# Minibinder design against a SigE family sigma factor

The target is a SigE family RNA polymerase sigma factor from Actinomycetes.

Target sequence: MQDRDTEFGEFLESRAVVMRRTAYLLCGGDWHRAEDLVQTTLTKIYVAWSRIRRDGSVDAYSHKIMVRAAIDESRRAYRRREAVVGDVPELETRPGAGVEDAVDVRRALAQLPAGQRAVVVLRYWEDLSVAETAAALGKSEGTIKSQSAKGLASMRRLLSPSSGDRTEAGEP

Starting binder sequence: MSKKEVKKEFKELKEELKELKKEVKEEGKFTDEDRKKYREIMYKVFELLLENDDFTKEAKQVFDEAEDFVKLVKKLYQ

The predicted pose of the binder on its target:
Amino acid sequence: MQDRDTEFGEFLESRAVVMRRTAYLLCGGDWHRAEDLVQTTLTKIYVAWSRIRRDGSVDAYSHKIMVRAAIDESRRAYRRREAVVGDVPELETRPGAGVEDAVDVRRALAQLPAGQRAVVVLRYWEDLSVAETAAALGKSEGTIKSQSAKGLASMRRLLSPSSGDRTEAGEP
Amino acid sequence: MSKKEVKKEFKELKEELKELKKEVKEEGKFTDEDRKKYREIMYKVFELLLENDDFTKEAKQVFDEAEDFVKLVKKLYQ
């Protein structure tokens, strides 16, 4: 019988980059929250490892665990930010940031409300169906569709050529 | 648009990102013109998703390419 710690270590090595990417997207670029999310997710996977391995769908369970942990973390972060101005982490986005910020979809995701951000990330970075996303977030499919539409409209606006770089005052 | 036309649009947008990435890599810099092209491509991706919500696999492919692009830009300005 293979050692559980060895099997888990191999899983970790193969998925760490993707897991960290997804955590950062879900947390809006807050690296402290994303690192906590990754650690929480890994702890939950390790505790359930024998059951997950028996069911034969390690990636599916890992994804659901991360999503649920991210939701719980987003609620804690949101409550801390209710007195919000000046209380955000020091890595909060700035208007007119550097060149990589202007092309970084992650920065745009950070400006979405947490519910819309979760839906957009799960649908379009994790390739979940509307039904799968609804199940993961504990919401109706109608809510997923409406939050997706709102999130996508915001992403389009935030990435617009007339947004974030300069005004459309080029022709007086 | 038909589903085939939408898939073709996503494929074209992915190819536009690849071409832009190749140009930026060859130039060794990321100009204001390049940034405008990138933002226009991504604007069209999100517009297409607003009109056609069921293309998650196609969108994921474009976003993977966009992440590779961002990595290139970050490397140029380290």

All structures and binding outcomes here are predictions from modeled complexes, and none has been measured.

## 1. R35V

R35V is predicted to bind better than the starting design and becomes the current lead. In the binder's helix 2, R35 rests against target A102, whereas the valine only grazes V99, A102 and V103. Binder R39 gains packing against target S160, and binder E40 against P161. A short, nonpolar side chain may suit this hydrophobic patch and let the helix settle closer.

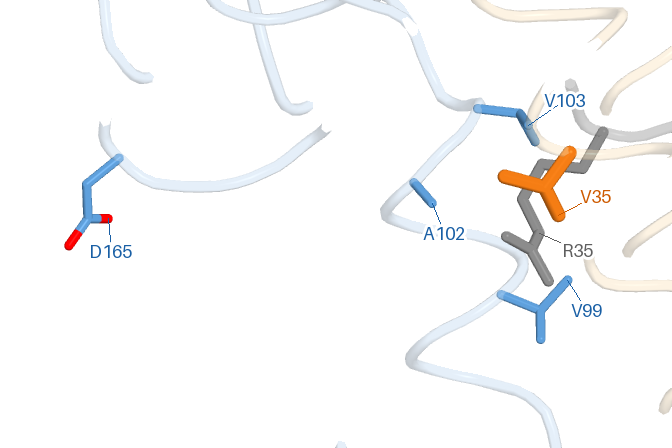
R35V near target V99, A102 and V103, with the old side chain in gray, the new one in orange and target residues in blue. Each close-up shows one of several predicted models, with close polar atoms joined by dashes; a bond that most other predictions lack is treated as absent in the text.

## 2. F30Y and M42K

Together, F30Y and M42K are predicted to be severely damaging, and no reliable complex emerges. In the current lead, loop residue F30 lies against target V99 and V103, and M42 in helix 2 meets target L159. Adding a hydroxyl or a charge to these nonpolar contacts could be costly, though the two effects cannot be separated.

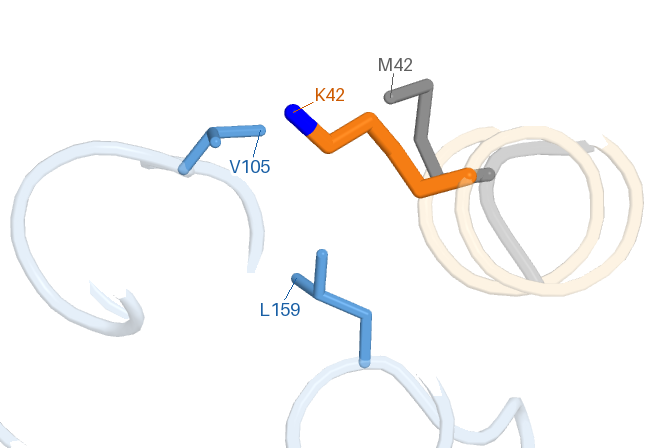
M42K beside target V105 and L159, overlaid on the earlier design's pose.

## 3. Y38L

Y38L on its own underperforms badly in silico, leaving the binder's placement uncertain. Y38, in helix 2, both packs against target V103 and hydrogen bonds to its backbone. Leucine stays hydrophobic but has neither the ring nor the hydroxyl, which suggests that the position needs tyrosine's shape, its hydrogen bond or both.

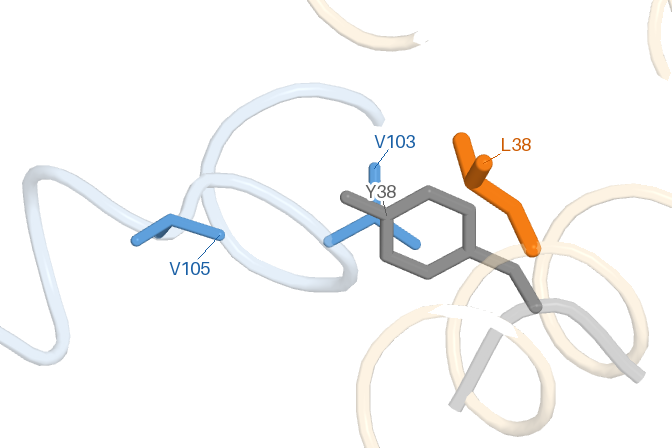
Y38L with target V103 and V105.

## 4. F30Y and F63E

Combining F30Y with F63E is predicted to diminish binding sharply, and the model finds no dependable arrangement. F63, in helix 3, sits against target Y124 and W125, where glutamate would put a charge on an aromatic surface. F30Y again alters the contact with target V99 and V103, so either edit could be responsible.

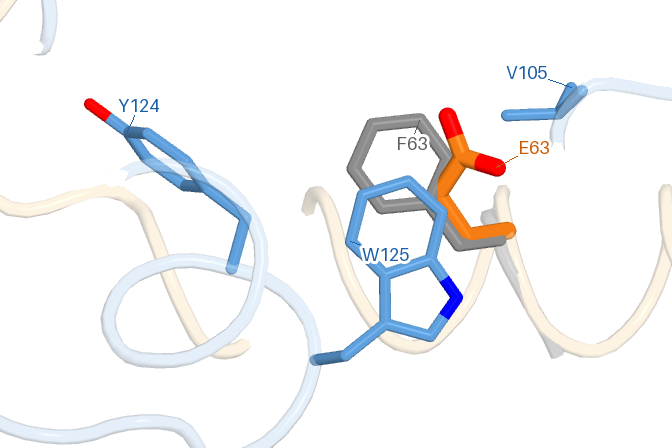
F63E near target V105, Y124 and W125, superimposed on the earlier design's pose.

## 5. E47D and K74H

E47D and K74H are predicted to be tolerated, with no clear gain, so neither is kept. In helix 2, D47 retains the packing against target R156 and adds a salt bridge to it. In helix 3, H74 still touches target E100 and removes a positive charge from the vicinity of R106. Both changes look electrostatically helpful, so the contacts do not explain the flat result.

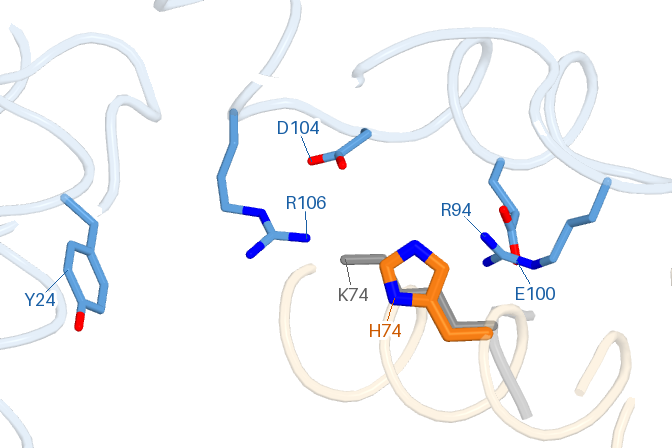
K74H among target E100, D104 and R106.

## 6. F30N, R39F and A59V

The variant with F30N, R39F and A59V is predicted to bind far worse and has no trustworthy docked structure. R39, in helix 2, hydrogen bonds to the backbone of target A102, L158 and S160, which a phenylalanine side chain cannot do. Asparagine makes the F30 contact with target V99 and V103 polar, and valine adds bulk in helix 3 where A59 just brushes target Y124. Losing the arginine is a plausible cause, but it is not isolated.

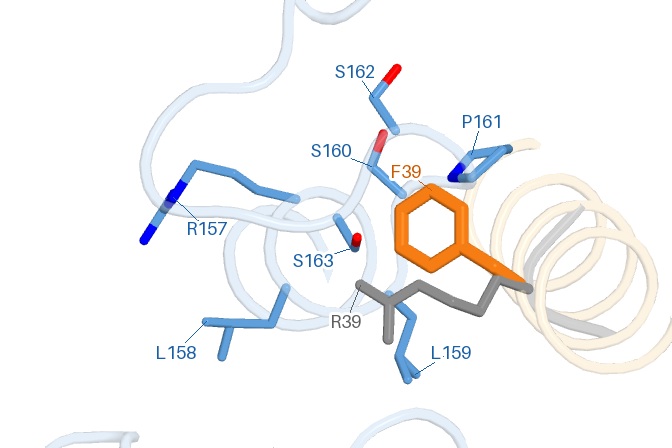
R39F alongside target L158, L159 and S160, placed on the earlier design's pose.

## 7. Y77I

Y77I leaves predicted binding essentially unchanged and is not carried forward. At the end of helix 3, the tyrosine leans on target G96, while the isoleucine touches E100 instead. This peripheral position appears able to trade one modest contact for another.

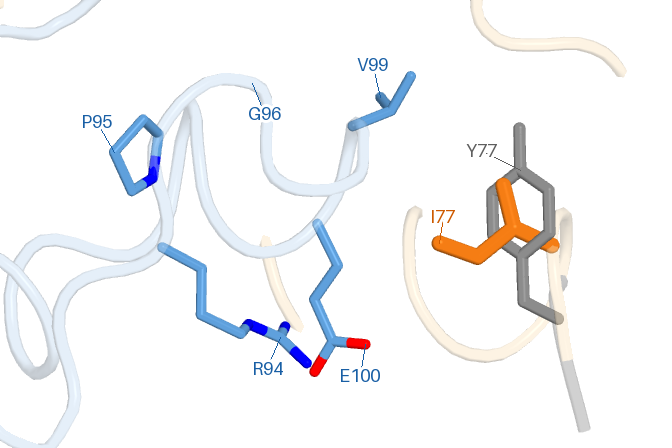
Y77I near target G96, V99 and E100.

## 8. R39D, F63E and Y77W

R39D, F63E and Y77W together underperform by a wide margin in silico, with no well-defined binding mode. Aspartate is short and cannot donate the hydrogen bonds that R39 makes to the target backbone. F63E again brings a charge to target Y124 and W125, and Y77W enlarges the ring beside G96. The first two seem likelier causes, since position 77 has already accepted a substitution, although tryptophan is untested alone.

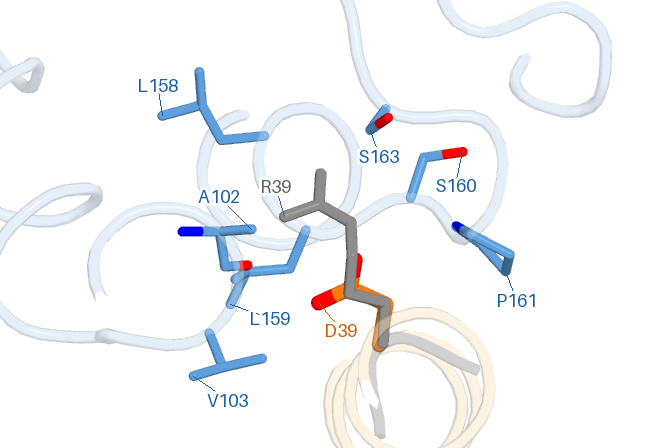
R39D with target A102, L158 and S160, overlaid on the earlier design's pose.

## 9. Y43F, L49F and V73I

Y43F, L49F and V73I are predicted to be highly damaging as a set, and the complex cannot be modeled with confidence. In helix 2, Y43 lies along target R156, S160 and P161, and L49 fits against Y124 and L152. V73, in helix 3, only skims target V99 and E100. The edits look conservative, but a ring at 49 might crowd its site, and the lost hydroxyl at 43 or the extra bulk at 73 may also matter.

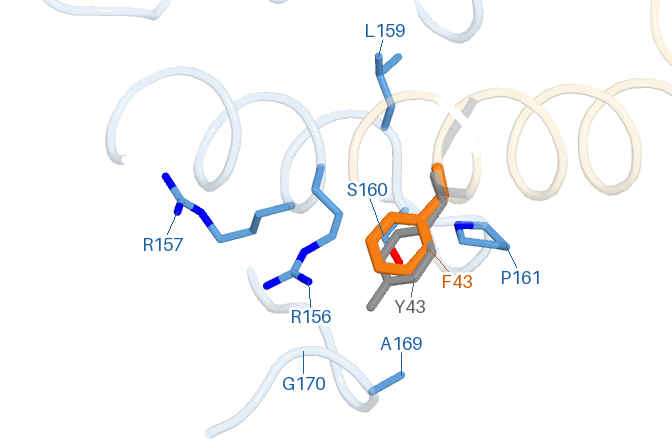
Y43F beside target R156, S160 and P161, shown on the earlier design's pose.

## 10. F63L and V70S

F63L with V70S is predicted to boost binding, and this variant becomes the current lead. Both edits are in helix 3. L63 keeps the packing against target Y124 and W125, so an aromatic ring is evidently not required there. Where V70 presses against target V103 and D104, serine hydrogen bonds to the V103 backbone, and binder V73 now packs against V103. Smaller side chains may let the helix fit more snugly, but neither edit can be credited alone.

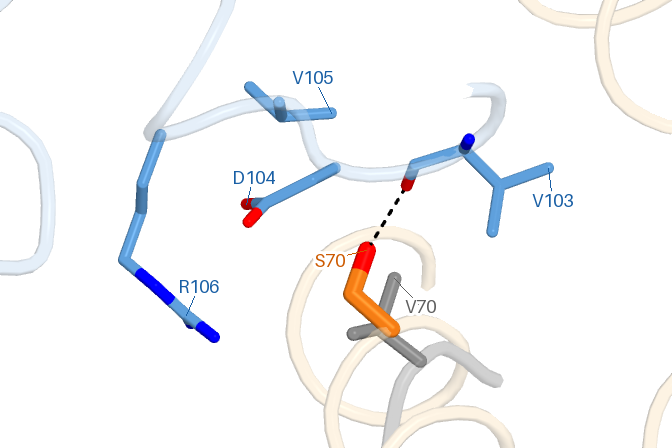
V70S with target V103, D104, V105 and R106.

## 11. L49F and K74I

With L49F and K74I, the design is predicted to bind much worse and loses any convincing placement. K74 forms a salt bridge with target D104 in the current lead, which isoleucine cannot maintain. However, histidine at 74 was tolerated in an earlier variant, and both variants containing L49F fare very poorly. Crowding against target Y124 and L152 is therefore the stronger suspect, though unproven.

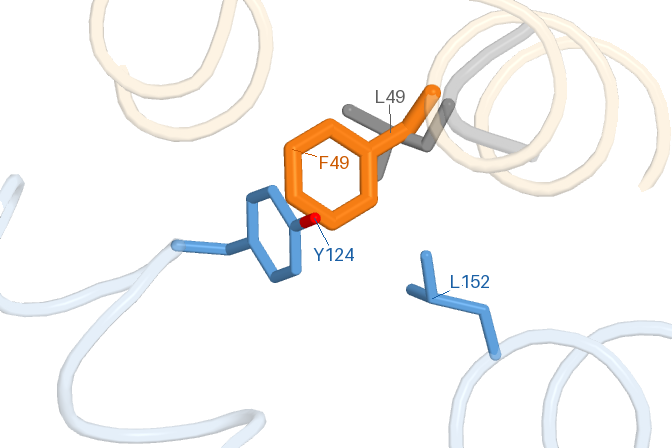
L49F next to target Y124 and L152, superimposed on the earlier design's pose.

## 12. K36E, D53P and V73N

The combination of K36E, D53P and V73N outperforms the current lead in silico and replaces it. In helix 2, K36 has no persistent target contact, whereas E36 packs against target P161 and hydrogen bonds to S163. In the loop before helix 3, P53 keeps the backbone hydrogen bond to target R123 and adds one to Y124, perhaps by stiffening the turn. N73 preserves the packing against target E100 and V103 while hydrogen bonding to the E100 backbone.

Elsewhere in the binder, D54 gains a salt bridge with target R123, V35 settles onto V103, and K60 exchanges its packing on W125 for a hydrogen bond to that residue's backbone. Any of the edits could contribute to the gain.

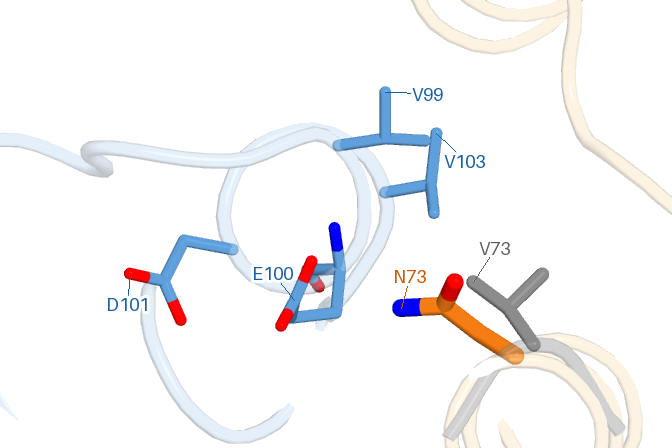
V73N near target V99, E100, D101 and V103.

## 13. L50E, K57R and K71D

L50E, K57R and K71D are predicted to be tolerated but bring no advantage, and the current lead stands. In helix 2, E50 loses leucine's contact with target A149, keeps L152, A153 and R156, and forms a salt bridge with R156. In helix 3, R57 retains the backbone hydrogen bond to target D127, and D71 turns a glancing contact with R106 into a salt bridge. The cost of stripping water from the new charges may offset their pairing.

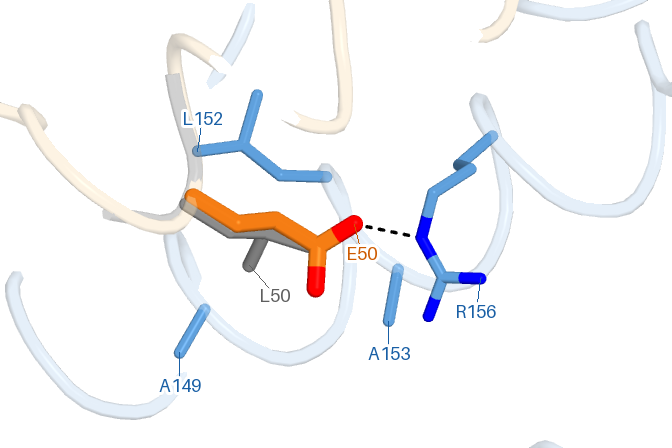
L50E with target A149, L152, A153 and R156.

## 14. D64R and K71D

D64R paired with K71D performs about as well as the current lead in silico and is not adopted. In helix 3, D64R replaces a salt bridge to target R21 with a repulsive pairing, while D71 again bridges to R106. Binder K60 loses both its hydrogen bond to target W125 and its unfavorable closeness to R21. These changes may cancel, or these charge pairs may simply count for little.

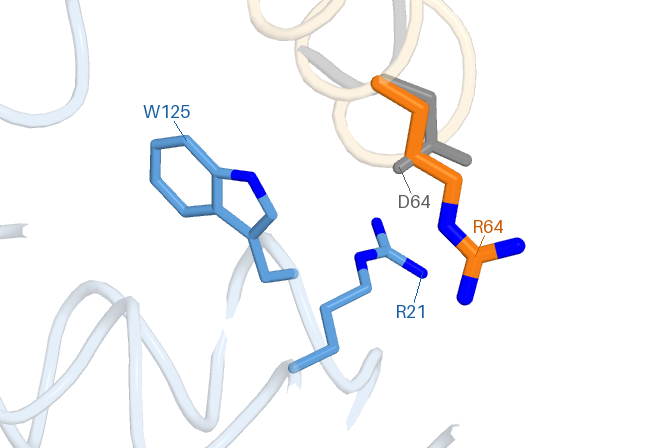
D64R near target R21 and W125.

## 15. E36R and E47R

E36R and E47R are predicted to diminish binding greatly, with no stable placement found. E36R replaces the side chain that meets target P161 and S163, and E47R puts a positive charge near target R156. Earlier leads dock with lysine at 36, so a positive charge there seems an insufficient explanation. Repulsion at 47 is plausible, and fits the tolerance of aspartate there.

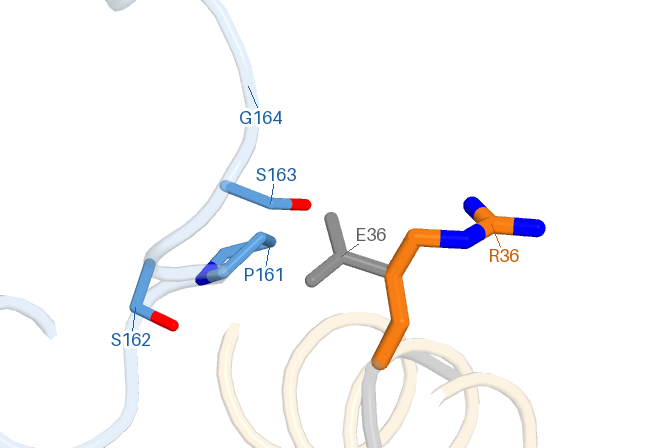
E36R beside target P161, S162 and S163, overlaid on the earlier design's pose.

## 16. E36Q, F46W and P53V

The variant carrying E36Q, F46W and P53V is predicted to bind far worse, and its bound structure is unreliable. F46, in helix 2, nestles among target L152, M155, R156 and L159, where tryptophan may be too large. E36Q removes the charge near target S163, and P53V may loosen the loop that bonds to R123 and Y124. Earlier leads dock without E36 or P53, which points tentatively to F46W.

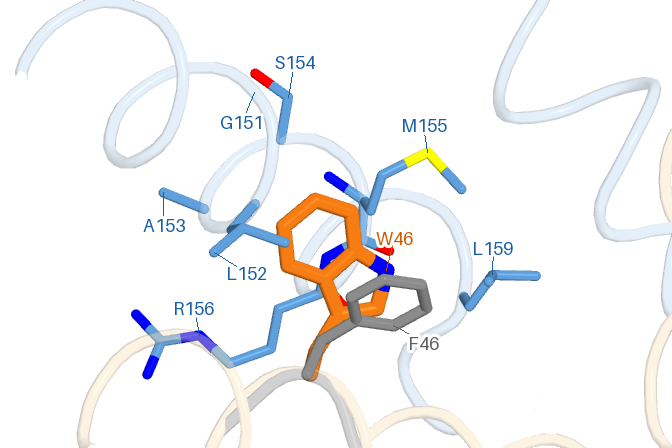
F46W among target L152, M155, R156 and L159, placed on the earlier design's pose.

## The final design and what the target favors

The best design overall is variant 12, which carries R35V, K36E, D53P, F63L, V70S and V73N. It is predicted to bind far better than the start, with a confidently modeled interface.

Final binder sequence: MSKKEVKKEFKELKEELKELKKEVKEEGKFTDEDVEKYREIMYKVFELLLENPDFTKEAKQVLDEAEDFSKLNKKLYQ

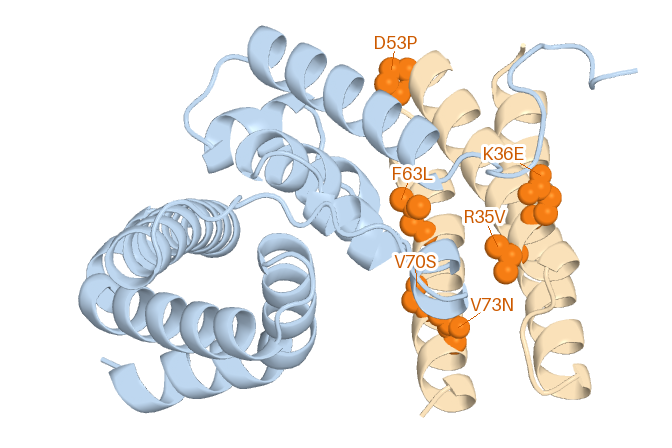
The final complex, with the target in pale blue, the binder in pale orange and side chains that differ from the start as orange spheres.

The predictions favor a closely fitted nonpolar core. Binder F30, V35 and Y38 cover the target's V99 and V103 patch. M42, F46, L49 and L50 line the helix that runs from target A149 to L159, and L63 meets Y124 and W125.

Around this core, the models favor hydrogen bonds to the target backbone. These come from tyrosine at 38, arginine at 39, the binder's own backbone at P53 and K57, and small polar side chains at 70 and 73. In the final model, S70 bonds to target D104 and the V105 backbone, and E36 reaches S163. Positions 50, 57, 64, 71 and 77 look more permissive, and variants whose main gains are salt bridges show no predicted benefit.

The clearest edit to avoid is Y38L, the only strongly damaging one tested alone. Combined edits also argue, less certainly, against replacing F30 or R39, enlarging F46 or L49, placing a charge at 42 or 63, and putting arginine at 47 beside target R156.